# Designing a minibinder against a Tropicimonas DUF1476 family protein

Target, possibly one domain of the protein: MSLNDFNQAAHLERSKMALFKHRQKSIEAKFARDEELEFQVRIRSLRFVASWAALLKGDPENGVDRLVERLIREHMRAPGDDSAIAILQEHLGDLADESLLRRKLDEFLQDARAVVLYDKAG

Starting minibinder, 76 residues: MSEEEIEELYEKALEQAKEMAERYGFEDFEEDEELMEDFEDLFEEAVEIAEEKGRPPSGIPVYVVAVFQLVLNRRQ

The site was mostly helical. On the target, Phe39, Ile43, Ile72 and Met76 offered nonpolar surface, accompanied by the acidic Glu35, Glu36, Asp65 and Glu69, the basic Arg73 and Arg77, and a loop carrying Ala78 and Pro79. The binder engaged it with three helices and the loop preceding helix 3.

All structures and binding effects here came from computation rather than experiment. Each step modified the best design so far and was compared with it.

## Step 1: R74K

Binder Arg74, in helix 3, formed a salt bridge with target Glu69. The lysine variant ranked worse, and no reliable binding mode emerged. Since the charge was preserved, arginine's reach or hydrogen-bonding geometry may have mattered.

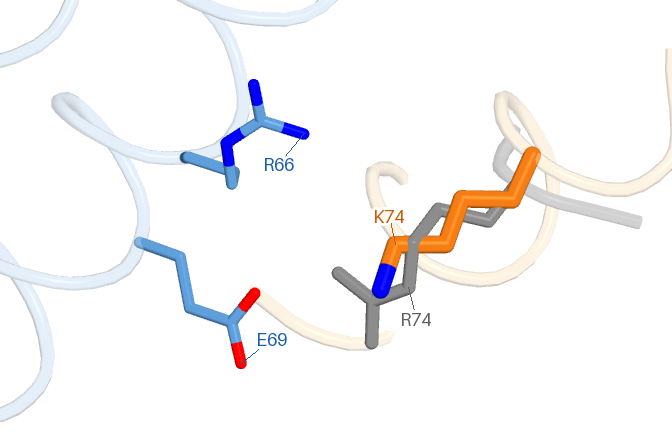
R74K beside target Arg66 and Glu69, with the old side chain gray, the new one orange and target residues blue. Only one of the repeated predictions is pictured each time, with dashes for its possible hydrogen bonds; only those that persist from model to model count as bonds in the text.

## Step 2: V67R

Val67, in binder helix 3, rested against target Glu69. Arginine here was predicted to weaken binding greatly, and the binder could not be placed with confidence. Despite the nearby acid, a long, charged side chain probably suited this packing position poorly.

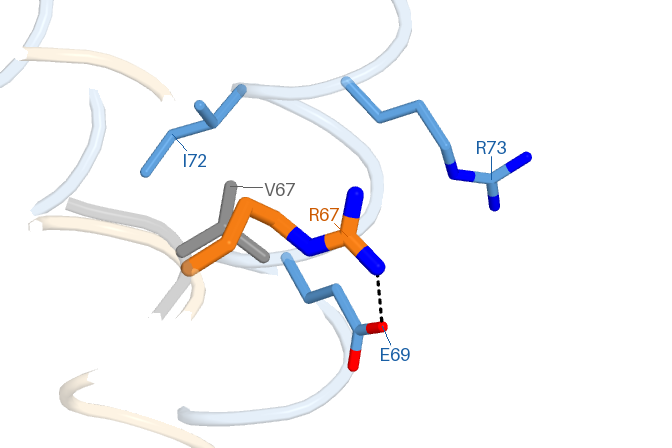
V67R with target Glu69, Ile72 and Arg73.

## Step 3: L42F and E45K

In binder helix 2, Leu42 grazed target Arg73, while Glu45 formed a salt bridge with it. The double substitution ranked far worse and left the pose uncertain. Repulsion between the new lysine and that arginine is a plausible cause, though the bulkier phenylalanine could have contributed.

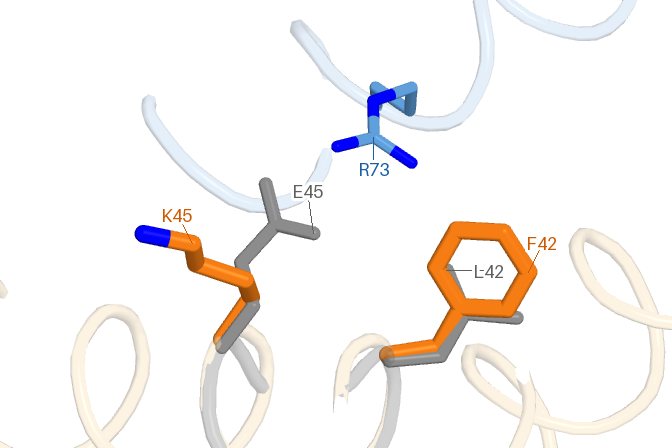
L42F and E45K, superposed on the earlier design's pose, with target Arg73.

## Step 4: A66K

Binder Ala66, in helix 3, lay just within reach of target Ile43, Arg47 and Ile72. Lysine was predicted to be neutral and was not kept. It leaned on target Ile43 but approached target Arg44, so added packing and charge repulsion may have cancelled.

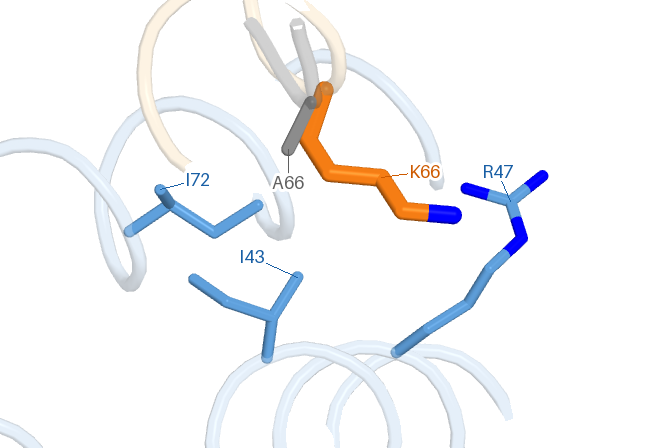
A66K with target Ile43, Arg47 and Ile72.

## Step 5: R74V

Valine replaced binder Arg74, the helix 3 partner of target Glu69. The modelled interface deteriorated. Val74 made no persistent contact, and binder Val62 lost its packing against target Glu36. As with lysine, the cost may reflect losing arginine's long reach to the acid.

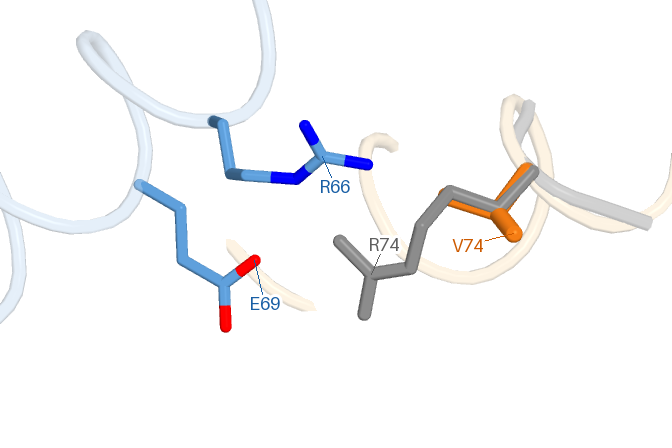
R74V with target Arg66 and Glu69.

## Step 6: S58H and V67Y

In binder helix 3, Ser58 hydrogen-bonded to target Glu35 and Val67 touched target Glu69. Together, the substitutions were predicted to be strongly deleterious. No dependable pose remained; either ring might have crowded the interface, but their effects could not be separated.

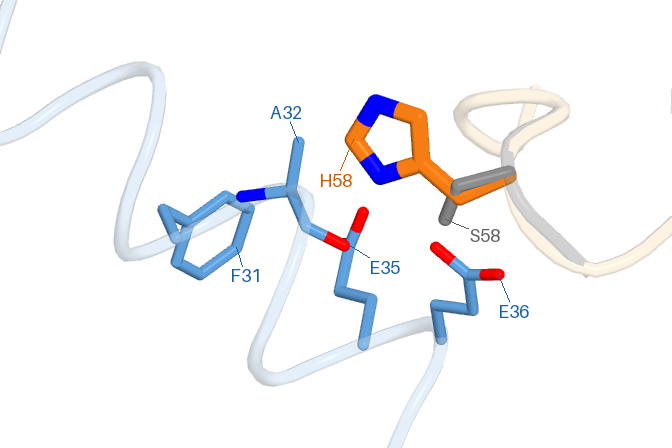
S58H, superposed on the earlier design's pose, with target Phe31, Ala32, Glu35 and Glu36.

## Step 7: Q16R

Gln16, in binder helix 1, made only marginal contact with target Glu36. With arginine the modelled interface improved, and Q16R was carried forward. Arg16 formed a salt bridge to that glutamate, already the partner of binder Lys12. Extra length and positive charge likely turned a near miss into a useful pairing.

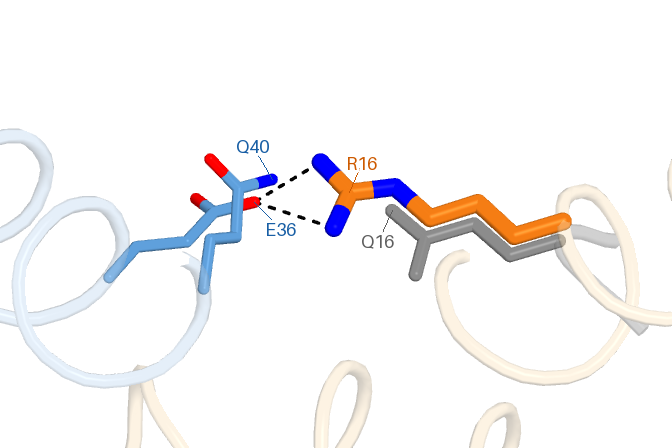
Q16R with target Glu36 and Gln40.

## Step 8: E45I

Binder Glu45, in helix 2, paired with target Arg73. Changing it alone to isoleucine was predicted to weaken binding sharply, and no convincing complex emerged. Alongside step 3, this suggested that the salt bridge helped anchor the binder.

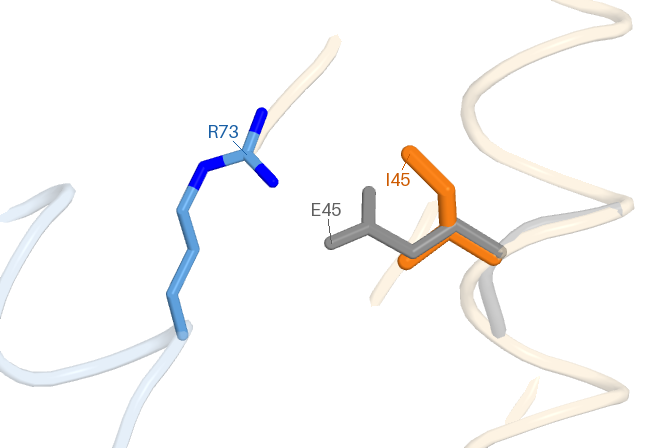
E45I, superposed on the earlier design's pose, with target Arg73.

## Step 9: V67L

Leucine replaced binder Val67, which lay against target Glu69 from helix 3. The variant ranked far better and became the best design so far. Leu67 retained that contact and reached target Ile72 and Arg73, although binder Leu70 lost contact with target Val68. A slightly longer aliphatic side chain probably filled the space without arginine's charge or tyrosine's bulk. Even charged residues offer nonpolar stems for such packing.

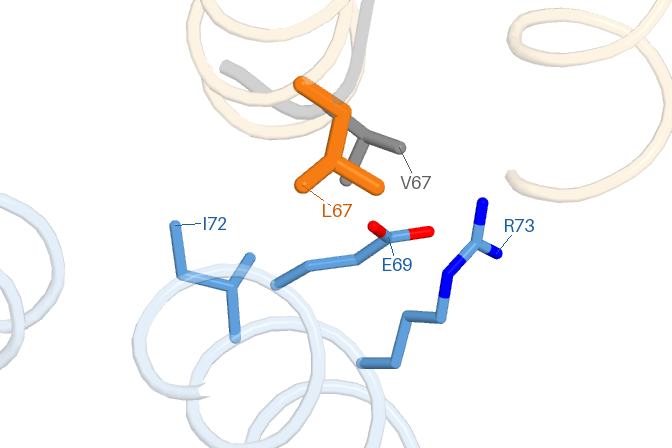
V67L with target Glu69, Ile72 and Arg73.

## Step 10: N73S

Binder Asn73, in helix 3, only brushed target Asp65. Serine was predicted to be deleterious. It nevertheless formed a hydrogen bond to that aspartate, so the contacts do not explain the result.

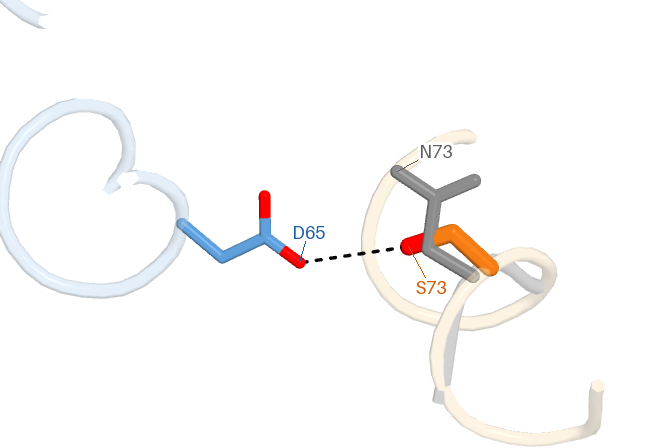
N73S with target Asp65.

## Step 11: R55L and Q69H

Arg55, in the binder loop, hydrogen-bonded to the backbone of target Met76 and lay against Met76 and Pro79. Binder Gln69, in helix 3, grazed target Arg47. With both replaced, the modelled interface deteriorated markedly.

Leu55 touched target Phe39 and Met76 without the hydrogen bond, His69 remained peripheral, and binder Ile49 lost its packing on target Arg77. The missing backbone bond is a likely contributor, though neither substitution was isolated.

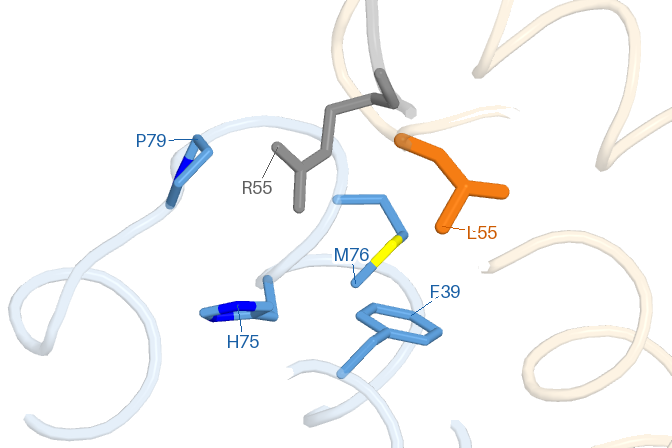
R55L with target Phe39, His75, Met76 and Pro79.

## Step 12: P56Q

Pro56, in the binder loop, sat against target Glu35. Glutamine ranked far worse. That contact survived, and binder Ala66 even gained a backbone hydrogen bond to target Arg47. The contacts thus offer no explanation; perhaps proline's rigidity held the loop in shape.

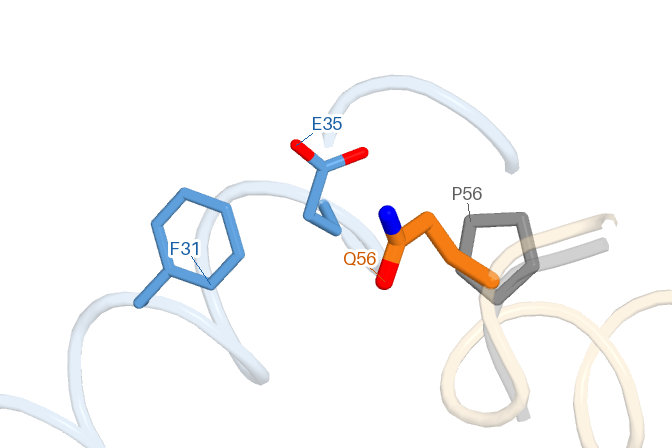
P56Q with target Phe31 and Glu35.

## Step 13: K12S

Binder Lys12, in helix 1, formed a salt bridge with target Glu36. Serine was predicted to weaken binding. It made no lasting target contact, and a new backbone hydrogen bond from binder Ala66 to target Arg47 apparently did not compensate. The glutamate seemed to benefit from both basic partners.

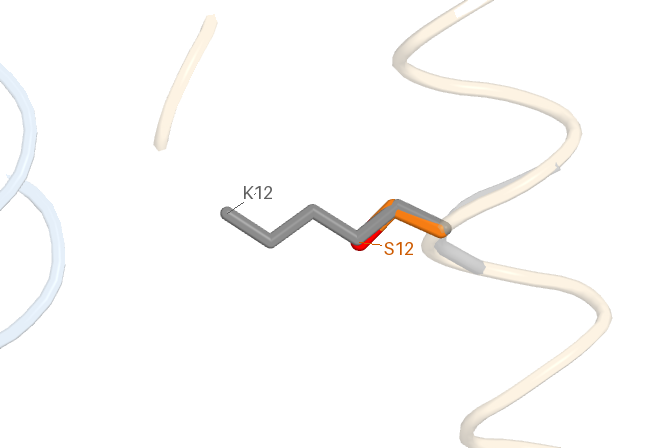
K12S, with the old binder superposed on the new pose and no target residue near enough to draw.

## Step 14: V62L and A66Y

In binder helix 3, Val62 nestled among target Glu36, Phe39 and Gln40, while Ala66 skimmed target Ile43 and Ile72. Enlarging both was predicted to be highly deleterious.

Tyr66 packed against target Ile43, but Leu62 no longer reached target Gln40. The salt bridge from binder Lys12 and the backbone bond from binder Arg55 also disappeared. The combined bulk may have shifted the binder, with neither substitution individually to blame on this evidence.

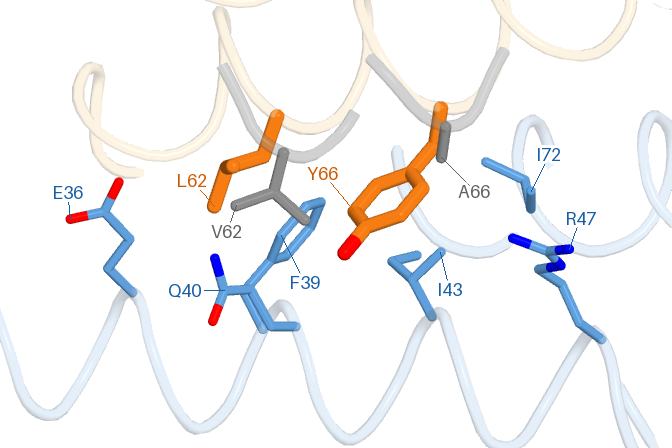
V62L and A66Y with target Glu36, Phe39, Gln40, Ile43, Arg47 and Ile72.

## Step 15: R55K

From the binder loop, Arg55 packed against target Met76 and Pro79 and hydrogen-bonded to the methionine's backbone. The modelled interface deteriorated greatly with lysine, which kept only the proline contact. Charge alone seemed insufficient; the flat guanidinium group probably supplied both packing surface and well-placed hydrogen-bond donors.

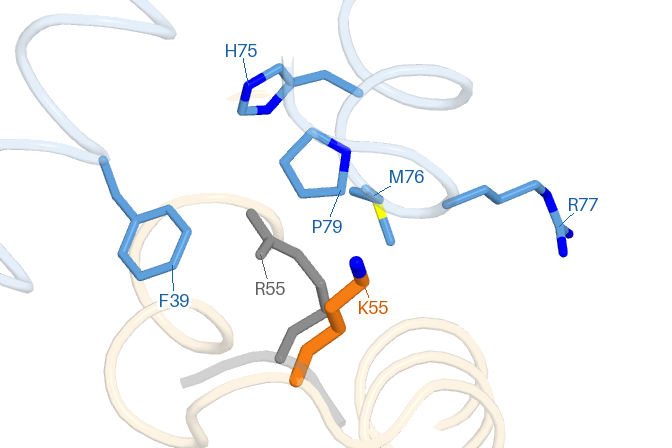
R55K with target Phe39, His75, Met76, Arg77 and Pro79.

## Step 16: K53N and G59F

Binder Lys53, in helix 2, touched the like-charged target Arg77, and binder Gly59, in helix 3, scarcely reached target Phe39. The pair was predicted to strengthen binding, and both substitutions were kept.

Asn53 still touched target Arg77, while Phe59 packed against target Glu35, Phe39 and Met76. Binder Tyr63 gave up a contact with target Phe39. Relieved repulsion, added nonpolar packing or both could account for the gain.

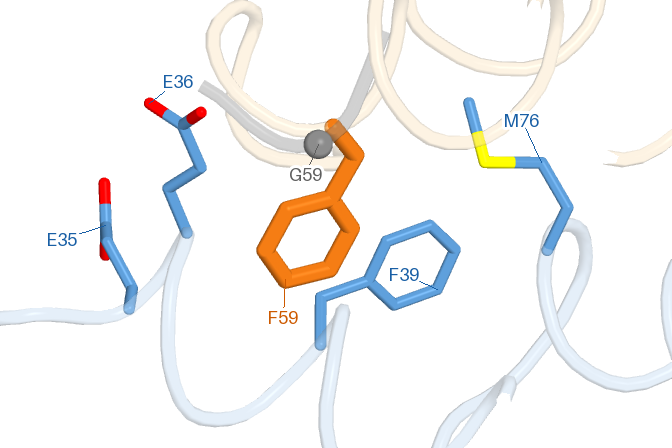
G59F with target Glu35, Glu36, Phe39 and Met76.

## Step 17: I60Y and Y63R

In binder helix 3, Ile60 lightly touched target Met76. Binder Tyr63 lay across target Ile72, Arg73 and Met76, also hydrogen-bonding to the arginine. The variant ranked far worse and had no trustworthy pose. Swapping a well-packed ring for a positive charge beside target Arg73 was probably costly, although I60Y may also have interfered.

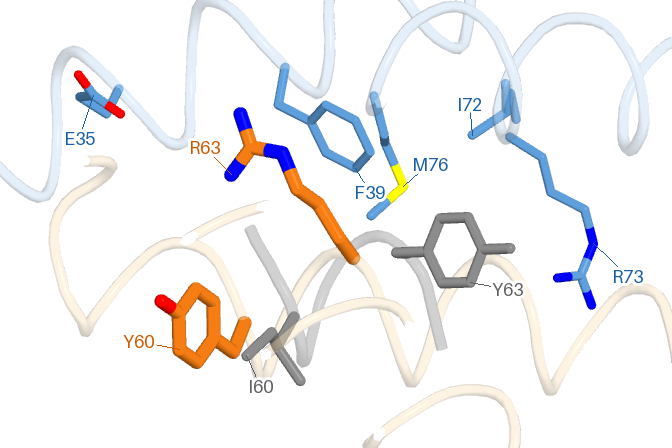
I60Y and Y63R with target Glu35, Phe39, Ile72, Arg73 and Met76.

## Step 18: A50L

Binder Ala50, in helix 2, made glancing contact with target Met76. Leucine ranked about the same and was not retained. Its contact was just as marginal, suggesting that the extra carbons added little to the interface.

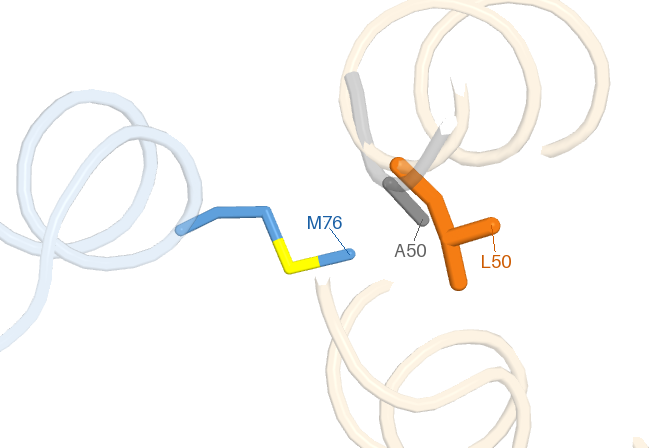
A50L with target Met76.

## Step 19: R55F and P56N

In the binder loop, Arg55 touched target Met76, Ala78 and Pro79 and bonded to the methionine's backbone, while Pro56 rested on target Glu35. Replacing both was predicted to weaken binding severely.

Phe55 retained only packing against target Met76, and Asn56 hydrogen-bonded to target Glu35. Binder Phe59 traded target Met76 for Glu36, and binder Gln69 gained a hydrogen bond to target Arg47. These new contacts apparently could not replace the arginine and proline, consistent with steps 12 and 15.

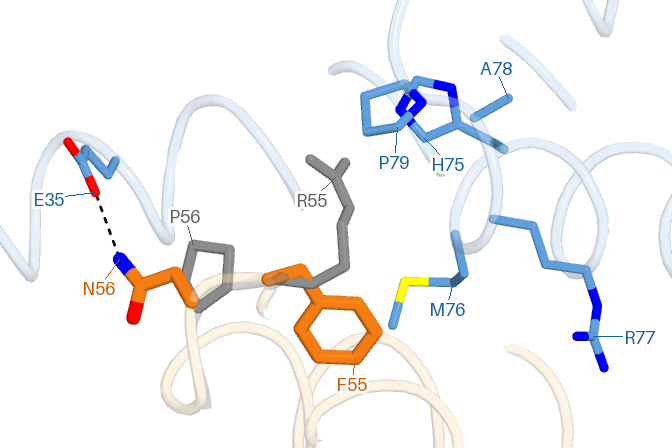
R55F and P56N with target Glu35, His75, Met76, Arg77, Ala78 and Pro79.

## The final design

The best design came from step 16 and carried Q16R, K53N, G59F and V67L. It ranked far better than the start, with a confidently predicted interface.

Final sequence: MSEEEIEELYEKALERAKEMAERYGFEDFEEDEELMEDFEDLFEEAVEIAEENGRPPSFIPVYVVALFQLVLNRRQ

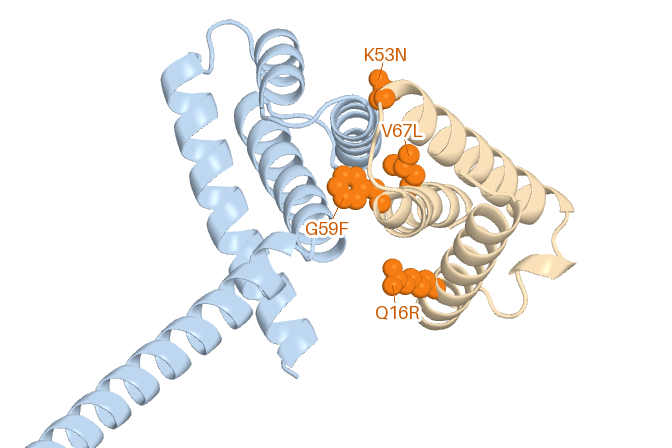
The final complex, with the target pale blue, the binder pale orange and side chains that differ from the start as orange spheres.

## What this target wants from a binder

The predictions favor closely fitted packing from binder helix 3. Leu67, against target Glu69, Ile72 and Arg73, gave the largest gain, and it sat on a face with binder Phe59, Val62, Tyr63 and Leu70. Phe59 and the neutral Asn53 were favored as a pair, with their separate contributions unknown.

Around that face, the predictions favor complementary charges: binder Lys12 and Arg16 for target Glu36, and binder Glu45 for target Arg73. In the binder loop they favor Arg55, bonded to the backbone of target Met76, followed by Pro56. Binder Asn73, which hydrogen-bonded to target Asp65 in the final model, outranked serine. Binder Arg74 outranked lysine and valine, although its salt bridge was not among the final contacts.

The models argue against removing binder Glu45, putting arginine at binder position 67, enlarging positions 62 and 66 together, or treating lysine as equivalent to arginine. Extra size at position 50 brought no predicted benefit, and a new hydrogen bond was no guarantee of a better design.